Designing a nanobody against a bacterial CRM domain-containing protein

The target is a CRM domain-containing protein from bacteria.

Target sequence: MLDSKSRSFLTGLASTIPAGIHLGKQGPTEALAVQLATLLERHELVKLKFVDFKDDKKTIAADLSVATASELVRVIGNMAIFYKKNPDPDKRTIRLP

Starting nanobody, numbered sequentially along the chain rather than by an antibody scheme: EVQLVESGGGTVQPGGSLRLSCEVSGTISSILEMGWDRQAPGKQRELVATILSNGDTYYADSVKGRFAISRDKDKNTVYLEMNNLKPEDTAVYYCDVLYLDASGEMLYRSWGQGTQVTVSS

The predicted pose of the binder on its target:
């Protein structure tokens, strides 16, 4: 579980990255969850853009974090930020303060 | 690939000041953070300071209040102002960058070759 300092750090770190994944009219499908998990394994920090389902952003983001075993960092605007530390220390690129 | 070029190191007396700079060049789509690590002889490399793309700064406890990190976004250059230097600040200082490659698909961290800072009486 992320503390407040880590959430703020990760939010700031993610500020300039583009959304790596878009949630459109098909919604939060199993395929989208697999795609998010794959991106998290590669990058540890992924931004998802809600193109649809904007009234359900927080619920969907929370469900996706559970499905991918990742941390939901923040839902801000139409974006959700996800973080998952790579279990292999040699593959980690992000260093929390 | 990226290139990181550090400058500004040297030898100063205790209480002195130095200003390090690092210019990042190469084919990248965005920079997420820039910063400085250091490694003293026989010690592990440690984070000194980092500045995020949103302007937030983070410092090691040992340098808070003495060091200030800043960035020139137009030049992709990061600076470290080091004031009230102490012998324990003696180390090789490495610039580092966390960035997305030109395609925007891969996240990398790269370091420069380092610049020596020596604080001795």
């Amino acid at each position: 579980m992320l503390d407040s300092k880590s959430r703020s750090f990760l939010t700031g770190l993610a500020s300039t990255i583009p959304a790596g994944i878009h949630l459109g009219k098909q919604g939060p499908t199993e395929a989208l969850a697999v795609q998010l998990a794959t991106l998290l394994e590669r990058h540890e920090l992924v931004k998802l853009k809600f193109v649809d389902f904007k009234d359900d952003k927080k619920t969907i983001a929370a469900d996706l974090s559970v499905a991918t075993a990742s941390e939901l960092v923040r839902v801000i605007g139409n974006m959700a930020i996800f973080y998952k530390k790579n279990p292999d220390p040699d593959k980690r690129t992000i260093r929390l303060p | 690939e990226v290139q990181l070029v550090e400058s500004g190191g040297g030898t100063v007396q205790p209480g002195g000041s130095l200003r390090l700079s690092c210019e990042v060049s190469g084919t990248i789509s965005s920079i997420l953070e820039m910063g400085w690590d250091r490694q003293a002889p026989g010690k592990q490399r440690e984070l000194v300071a980092t500045i995020l793309s949103n302007g937030d700064t983070y410092y090691a406890d040992s340098v808070k209040g003495r060091f200030a990190i800043s960035r020139d976004k137009d030049k992709n250059t990061v600076y470290l102002e080091m004031n009230n230097l102490k012998p324990e600040d003696t180390a090789v200082y490495y610039c580092d960058v966390l960035y997305l490659d030109a395609s925007g698909e891969m996240l990398y961290r790269s370091w420069g070759q380092g610049t020596q800072v020596t604080v001795s009486s």

All structures and binding effects here are computed, not measured, and may be mistaken.

What does R109N, in the binder's CDR3, do to the starting design?

Prediction: Predicted affinity falls. The binder's R109 hydrogen-bonds to the backbone of target T93 and lies against target R95, despite their shared positive charge. With asparagine, the complex cannot be modelled reliably. The shorter side chain probably cannot reach far enough to replace these contacts.

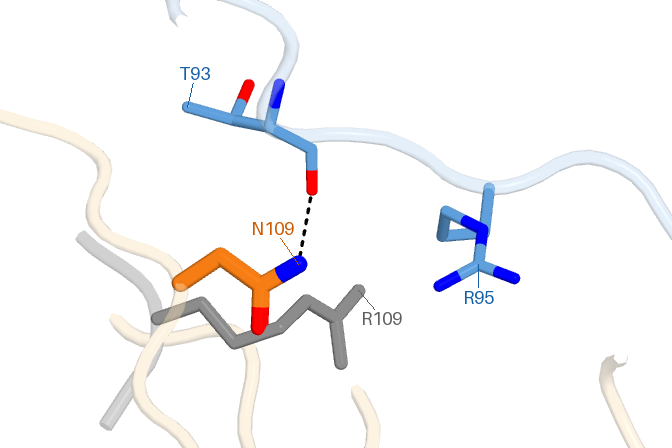
R109N beside target T93 and R95, with the old side chain gray, the new one orange and target residues blue, as in all the close-ups. Throughout, dashed lines are the polar contacts of just the one model drawn; some don't hold up in repeat predictions, and the text doesn't count them.

How does L52I, in CDR2, compare with the starting design?

Prediction: The calculation rates them about equal. Isoleucine rests on target F9, G12 and L13, just as leucine does, so this helical patch seems to accept either shape. Elsewhere, binder E33 trades its contact with target L13 for a salt bridge to R95, and binder M106 meets target H43. The substitution is not kept.

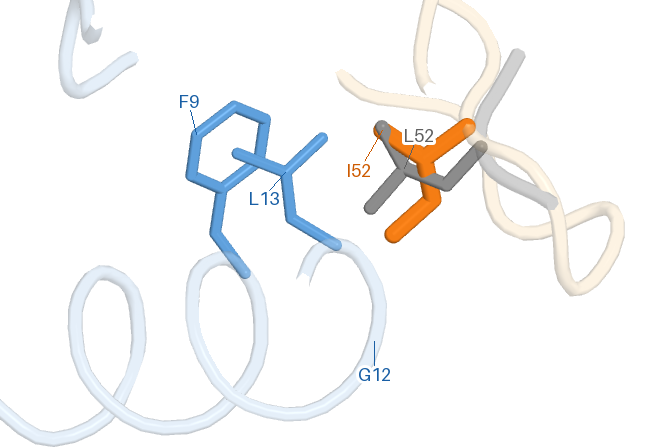
L52I with target F9, G12 and L13.

What follows from S30T in CDR1?

Prediction: Predicted affinity hardly moves. Serine only grazes target T16, whereas threonine, with its extra methyl group, packs against it. The closer contact brings no clear gain, and S30 stays.

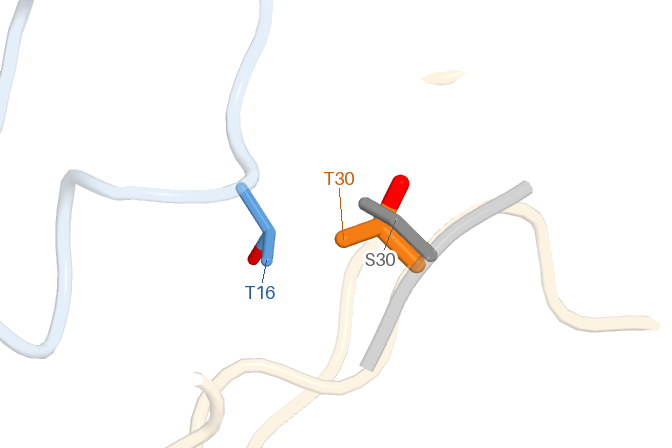
S30T next to target T16.

What happens with S53L in CDR2?

Prediction: The mutant is neither favored nor disfavored by the calculation. Serine hydrogen-bonds to target S15 and T16, while leucine keeps only the packing on T16. Binder L47 also gains contact with target P97. Either the hydrogen bonds are worth little or the packing offsets their loss. S53 is retained.

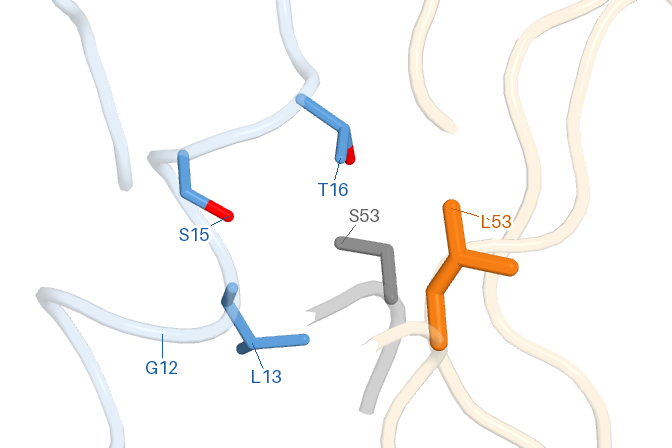
S53L among target G12, L13, S15 and T16.

How does the starting design respond to R109A?

Prediction: It becomes a much poorer predicted binder, with no dependable placement on the target. Alanine lacks both the group that bonds to target T93 and the long chain that lies along R95. Any relief of charge repulsion appears to count for less than these losses.

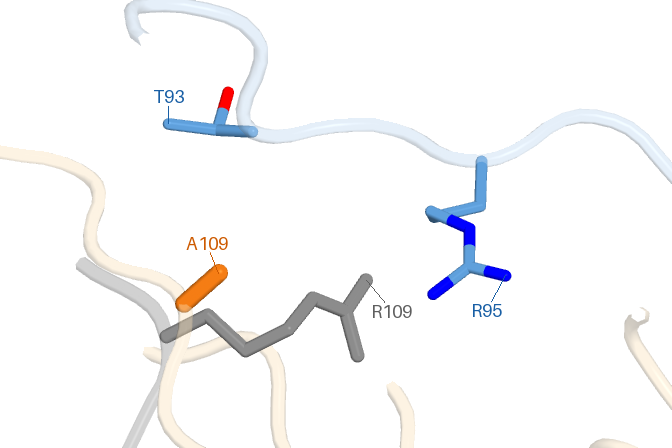
R109A near target T93 and R95.

What is the effect of L52M?

Prediction: The calculation strongly disfavors it and finds no trustworthy binding mode. Methionine is hydrophobic, but longer and more flexible than leucine. Since isoleucine is tolerated, the surface formed by target F9, G12 and L13 may need a compact, branched side chain.

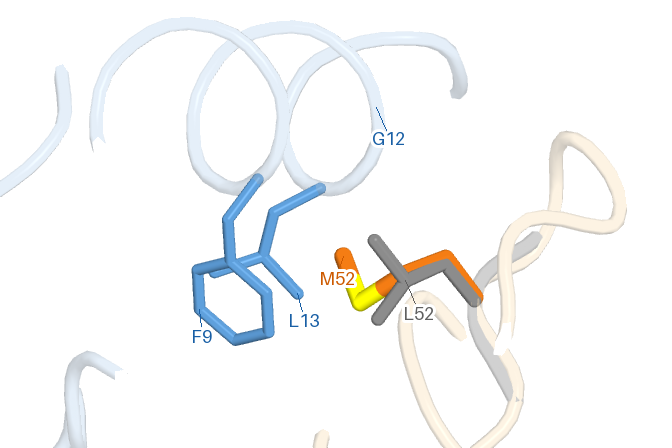
L52M laid onto the earlier design's pose, with target F9, G12 and L13.

How does Y58I, in CDR2, fare?

Prediction: Predicted affinity drops sharply. The tyrosine touches target K5 and F9 on the helix and P97 at the chain's end. With isoleucine, the position of the binder becomes uncertain. A flat ring probably spans these residues in a way that a smaller aliphatic group cannot.

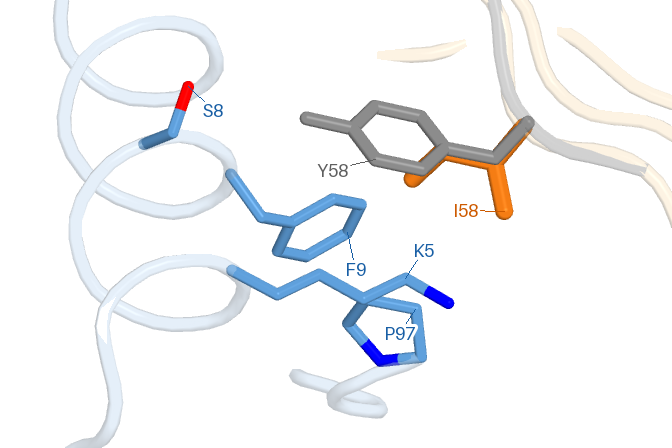
Y58I superposed on the earlier design's pose, with target K5, S8, F9 and P97.

What does D96A, in CDR3, do?

Prediction: This mutant is a better predicted binder. Aspartate forms a salt bridge with target R95, whereas alanine makes no consistent target contact in this model. Binder S53 gains a hydrogen bond to the backbone of target G12. The contacts do not readily explain the gain, though binder D37 also pairs with R95, so a second acid may cost more to bury than it returns. D96A is carried forward in the best design so far.

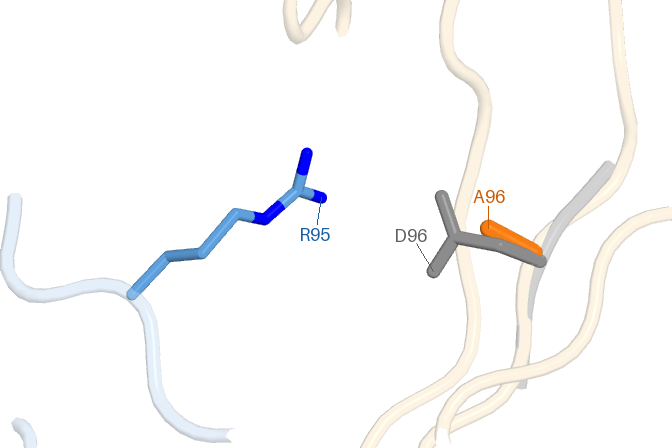
D96A beside target R95.

With D96A in place, what comes of Y58V?

Prediction: It is heavily disfavored by the calculation, and no reliable complex emerges. Valine, like isoleucine, removes the ring that covers target K5, F9 and P97. This supports the inference that hydrophobicity alone is not enough here.

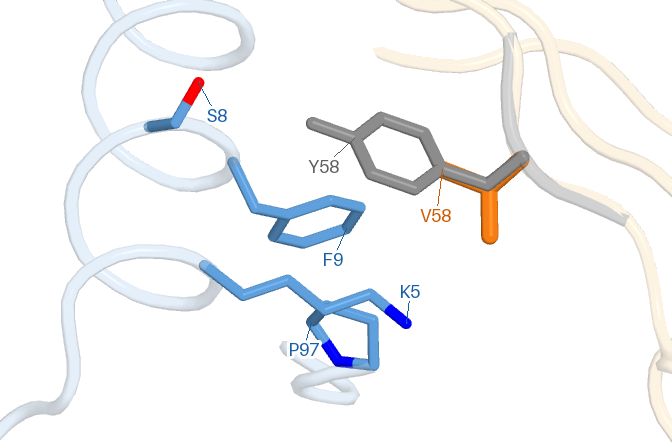
Y58V laid onto the earlier design's pose, with target K5, S8, F9 and P97.

How does L32V/Y99W, in CDR1 and CDR3, compare with the best design so far?

Prediction: Predicted affinity rises. Valine keeps leucine's contacts with target L13 and I17, and neither aromatic residue at position 99 steadily touches the target. The contacts that shift lie elsewhere. Target R95 gains a salt bridge from binder E33, a backbone hydrogen bond from W36 and packing from D37, while binder S30 and S53 lose hydrogen bonds to the target helix. The binder may settle more snugly around R95, but neither substitution can be credited alone. Both are kept.

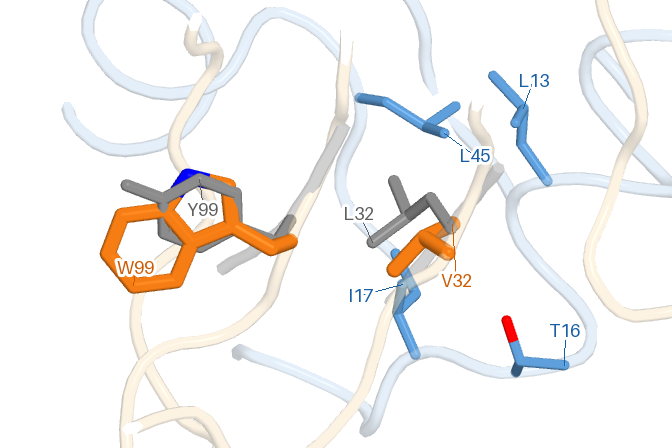
L32V/Y99W with target L13, T16, I17 and L45.

What does Y58F/L107K, in CDR2 and CDR3, do to this design?

Prediction: The result is a far poorer predicted binder. Phenylalanine still touches target K5, F9 and P97, and adds S8, but lacks the hydroxyl that in this design bonds to the backbone of target F9. Binder L107 packs against target H43 and makes backbone hydrogen bonds with R42 and H43, all lost with lysine. A positive charge may be unwelcome near target R42, though either substitution could be responsible. Neither is adopted.

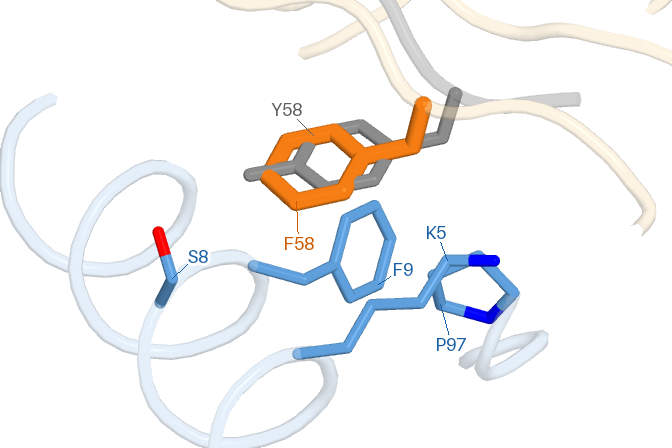
Y58F with target K5, S8, F9 and P97.

What about L100V/Y108V, both in CDR3?

Prediction: The calculation disfavors the pair. Binder L100 reaches target I17 and P18, but valine reaches only P18. Binder Y108 leans on target R42, a contact that valine loses. The salt bridge from binder E33 to target R95 also disappears, along with the W36 bond and D37 packing there. The smaller side chains probably loosen the fit, although their separate effects are unknown.

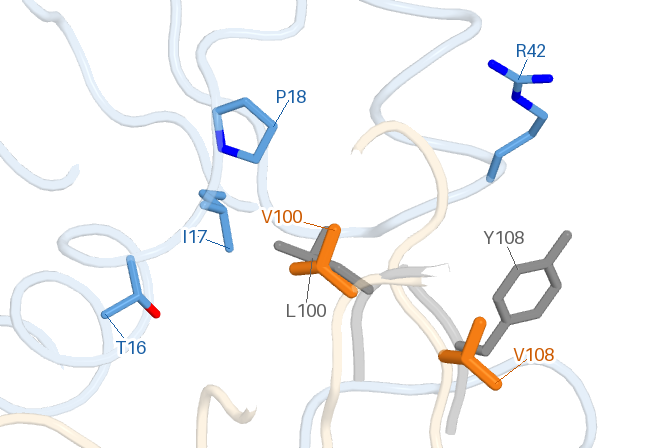
L100V/Y108V with target T16, I17, P18 and R42.

What does L52I do in the design carrying L32V/D96A/Y99W?

Prediction: Here it is favored by the calculation. Isoleucine again covers the same target residues as leucine, F9, G12 and L13, but nearby binder T50 now hydrogen-bonds to target R95. The different branching may permit a small adjustment that pays off only alongside the earlier changes, so a neutral substitution can be worth retesting. L52I joins the best design so far.

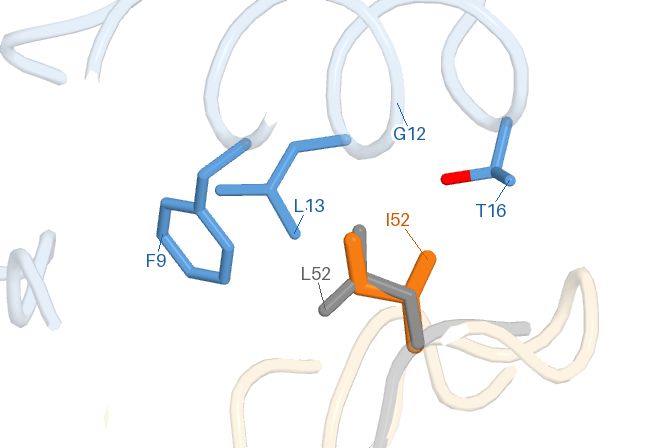
L52I with target F9, G12, L13 and T16.

How does R109H affect the updated design?

Prediction: Predicted affinity falls steeply. Histidine still packs on target T93 and R95 and avoids the like-charge pairing, but loses the hydrogen bond to the T93 backbone. Binder W36, T50 and W111 also lose their contacts with R95, while binder L98 picks up target I94. Arginine's reach and hydrogen bond seem to hold this part of the target in position.

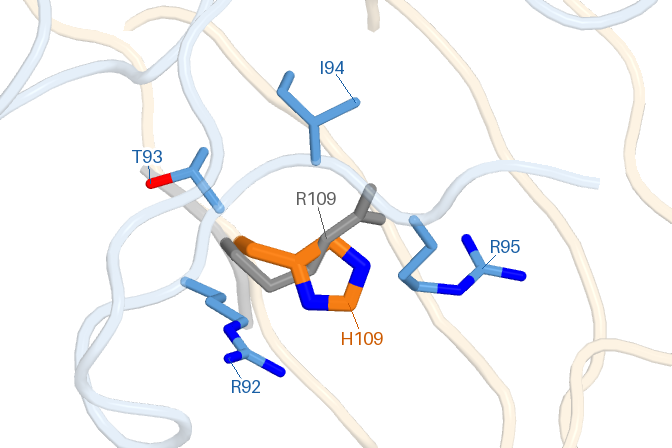
R109H with target R92, T93, I94 and R95.

What is the outcome of E33I/L100W, in CDR1 and CDR3?

Prediction: This mutant is a much poorer predicted binder, and its position on the target is unresolved. Isoleucine cannot reproduce the salt bridge from binder E33 to target R95, and tryptophan may be too bulky where leucine meets target I17 and P18. The two explanations cannot be separated here.

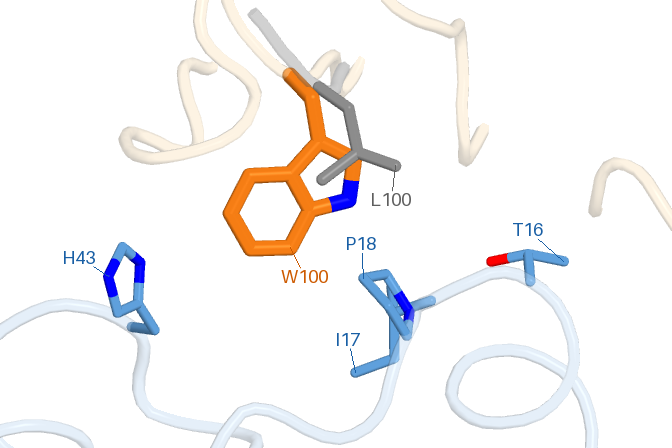
L100W with target T16, I17, P18 and H43.

What happens with S53T?

Prediction: Predicted affinity is essentially unchanged. In this design serine only brushes target T16, and threonine does the same. Together with S53L, this suggests a tolerant position at the edge of the interface. Serine stays.

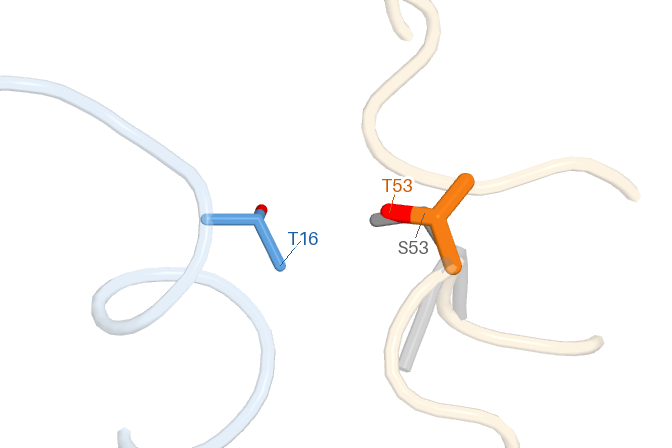
S53T next to target T16.

How does L107R/R109A, in CDR3, fare?

Prediction: The calculation strongly disfavors it. Arginine at binder position 107 loses leucine's packing and backbone bond with target H43, while alanine at 109 gives up target T93 and R95. Binder Y108 now touches T93 and R95, and binder E105 bonds to H43, but W36, T50 and A96 lose their contacts with R95. R109A is damaging by itself in the starting design, so the share of L107R is unclear. Both are discarded.

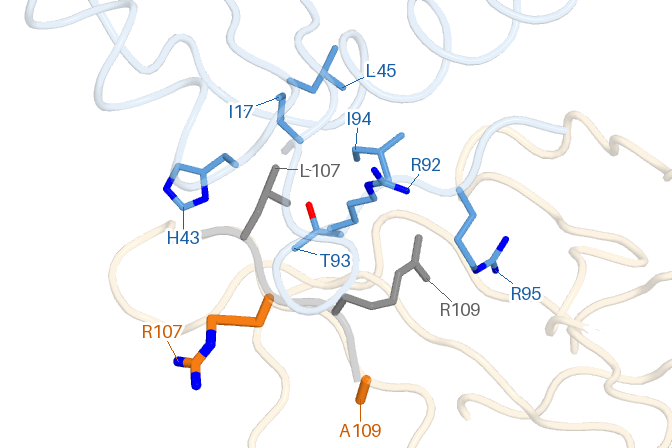
L107R/R109A with target I17, H43, L45, R92, T93, I94 and R95.

The best design overall carries L32V/L52I/D96A/Y99W. It is a far better predicted binder than the starting design, and its interface is modelled with confidence.

Final sequence: EVQLVESGGGTVQPGGSLRLSCEVSGTISSIVEMGWDRQAPGKQRELVATIISNGDTYYADSVKGRFAISRDKDKNTVYLEMNNLKPEDTAVYYCAVLWLDASGEMLYRSWGQGTQVTVSS

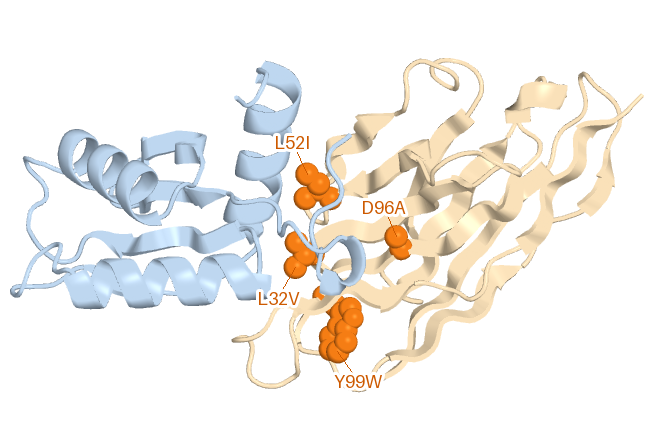
The final complex, with the target pale blue, the binder pale orange and the side chains that differ from the start as orange spheres.

Against the target's first helix and the loop after it, the predictions favor well-fitted hydrophobic side chains. Binder I52 covers target F9, G12 and L13, binder V32 and L100 meet I17, and binder Y58 spans K5, F9 and P97. They disfavor methionine at 52 and small aliphatic residues at 58, while positions 30 and 53 accept the changes tried.

Around target R95, the predictions favor a mixed setting: salt bridges from binder E33 and D37, hydrogen bonds from T50 and the W36 backbone, and alanine rather than another acid at 96. They favor arginine at 109, bonded to the backbone of target T93, over every shorter replacement tried. More tentatively, since the evidence comes from paired substitutions, they favor keeping binder E33, L100, Y108 and the hydroxyl of Y58, and leucine rather than a positive residue at 107, against target H43.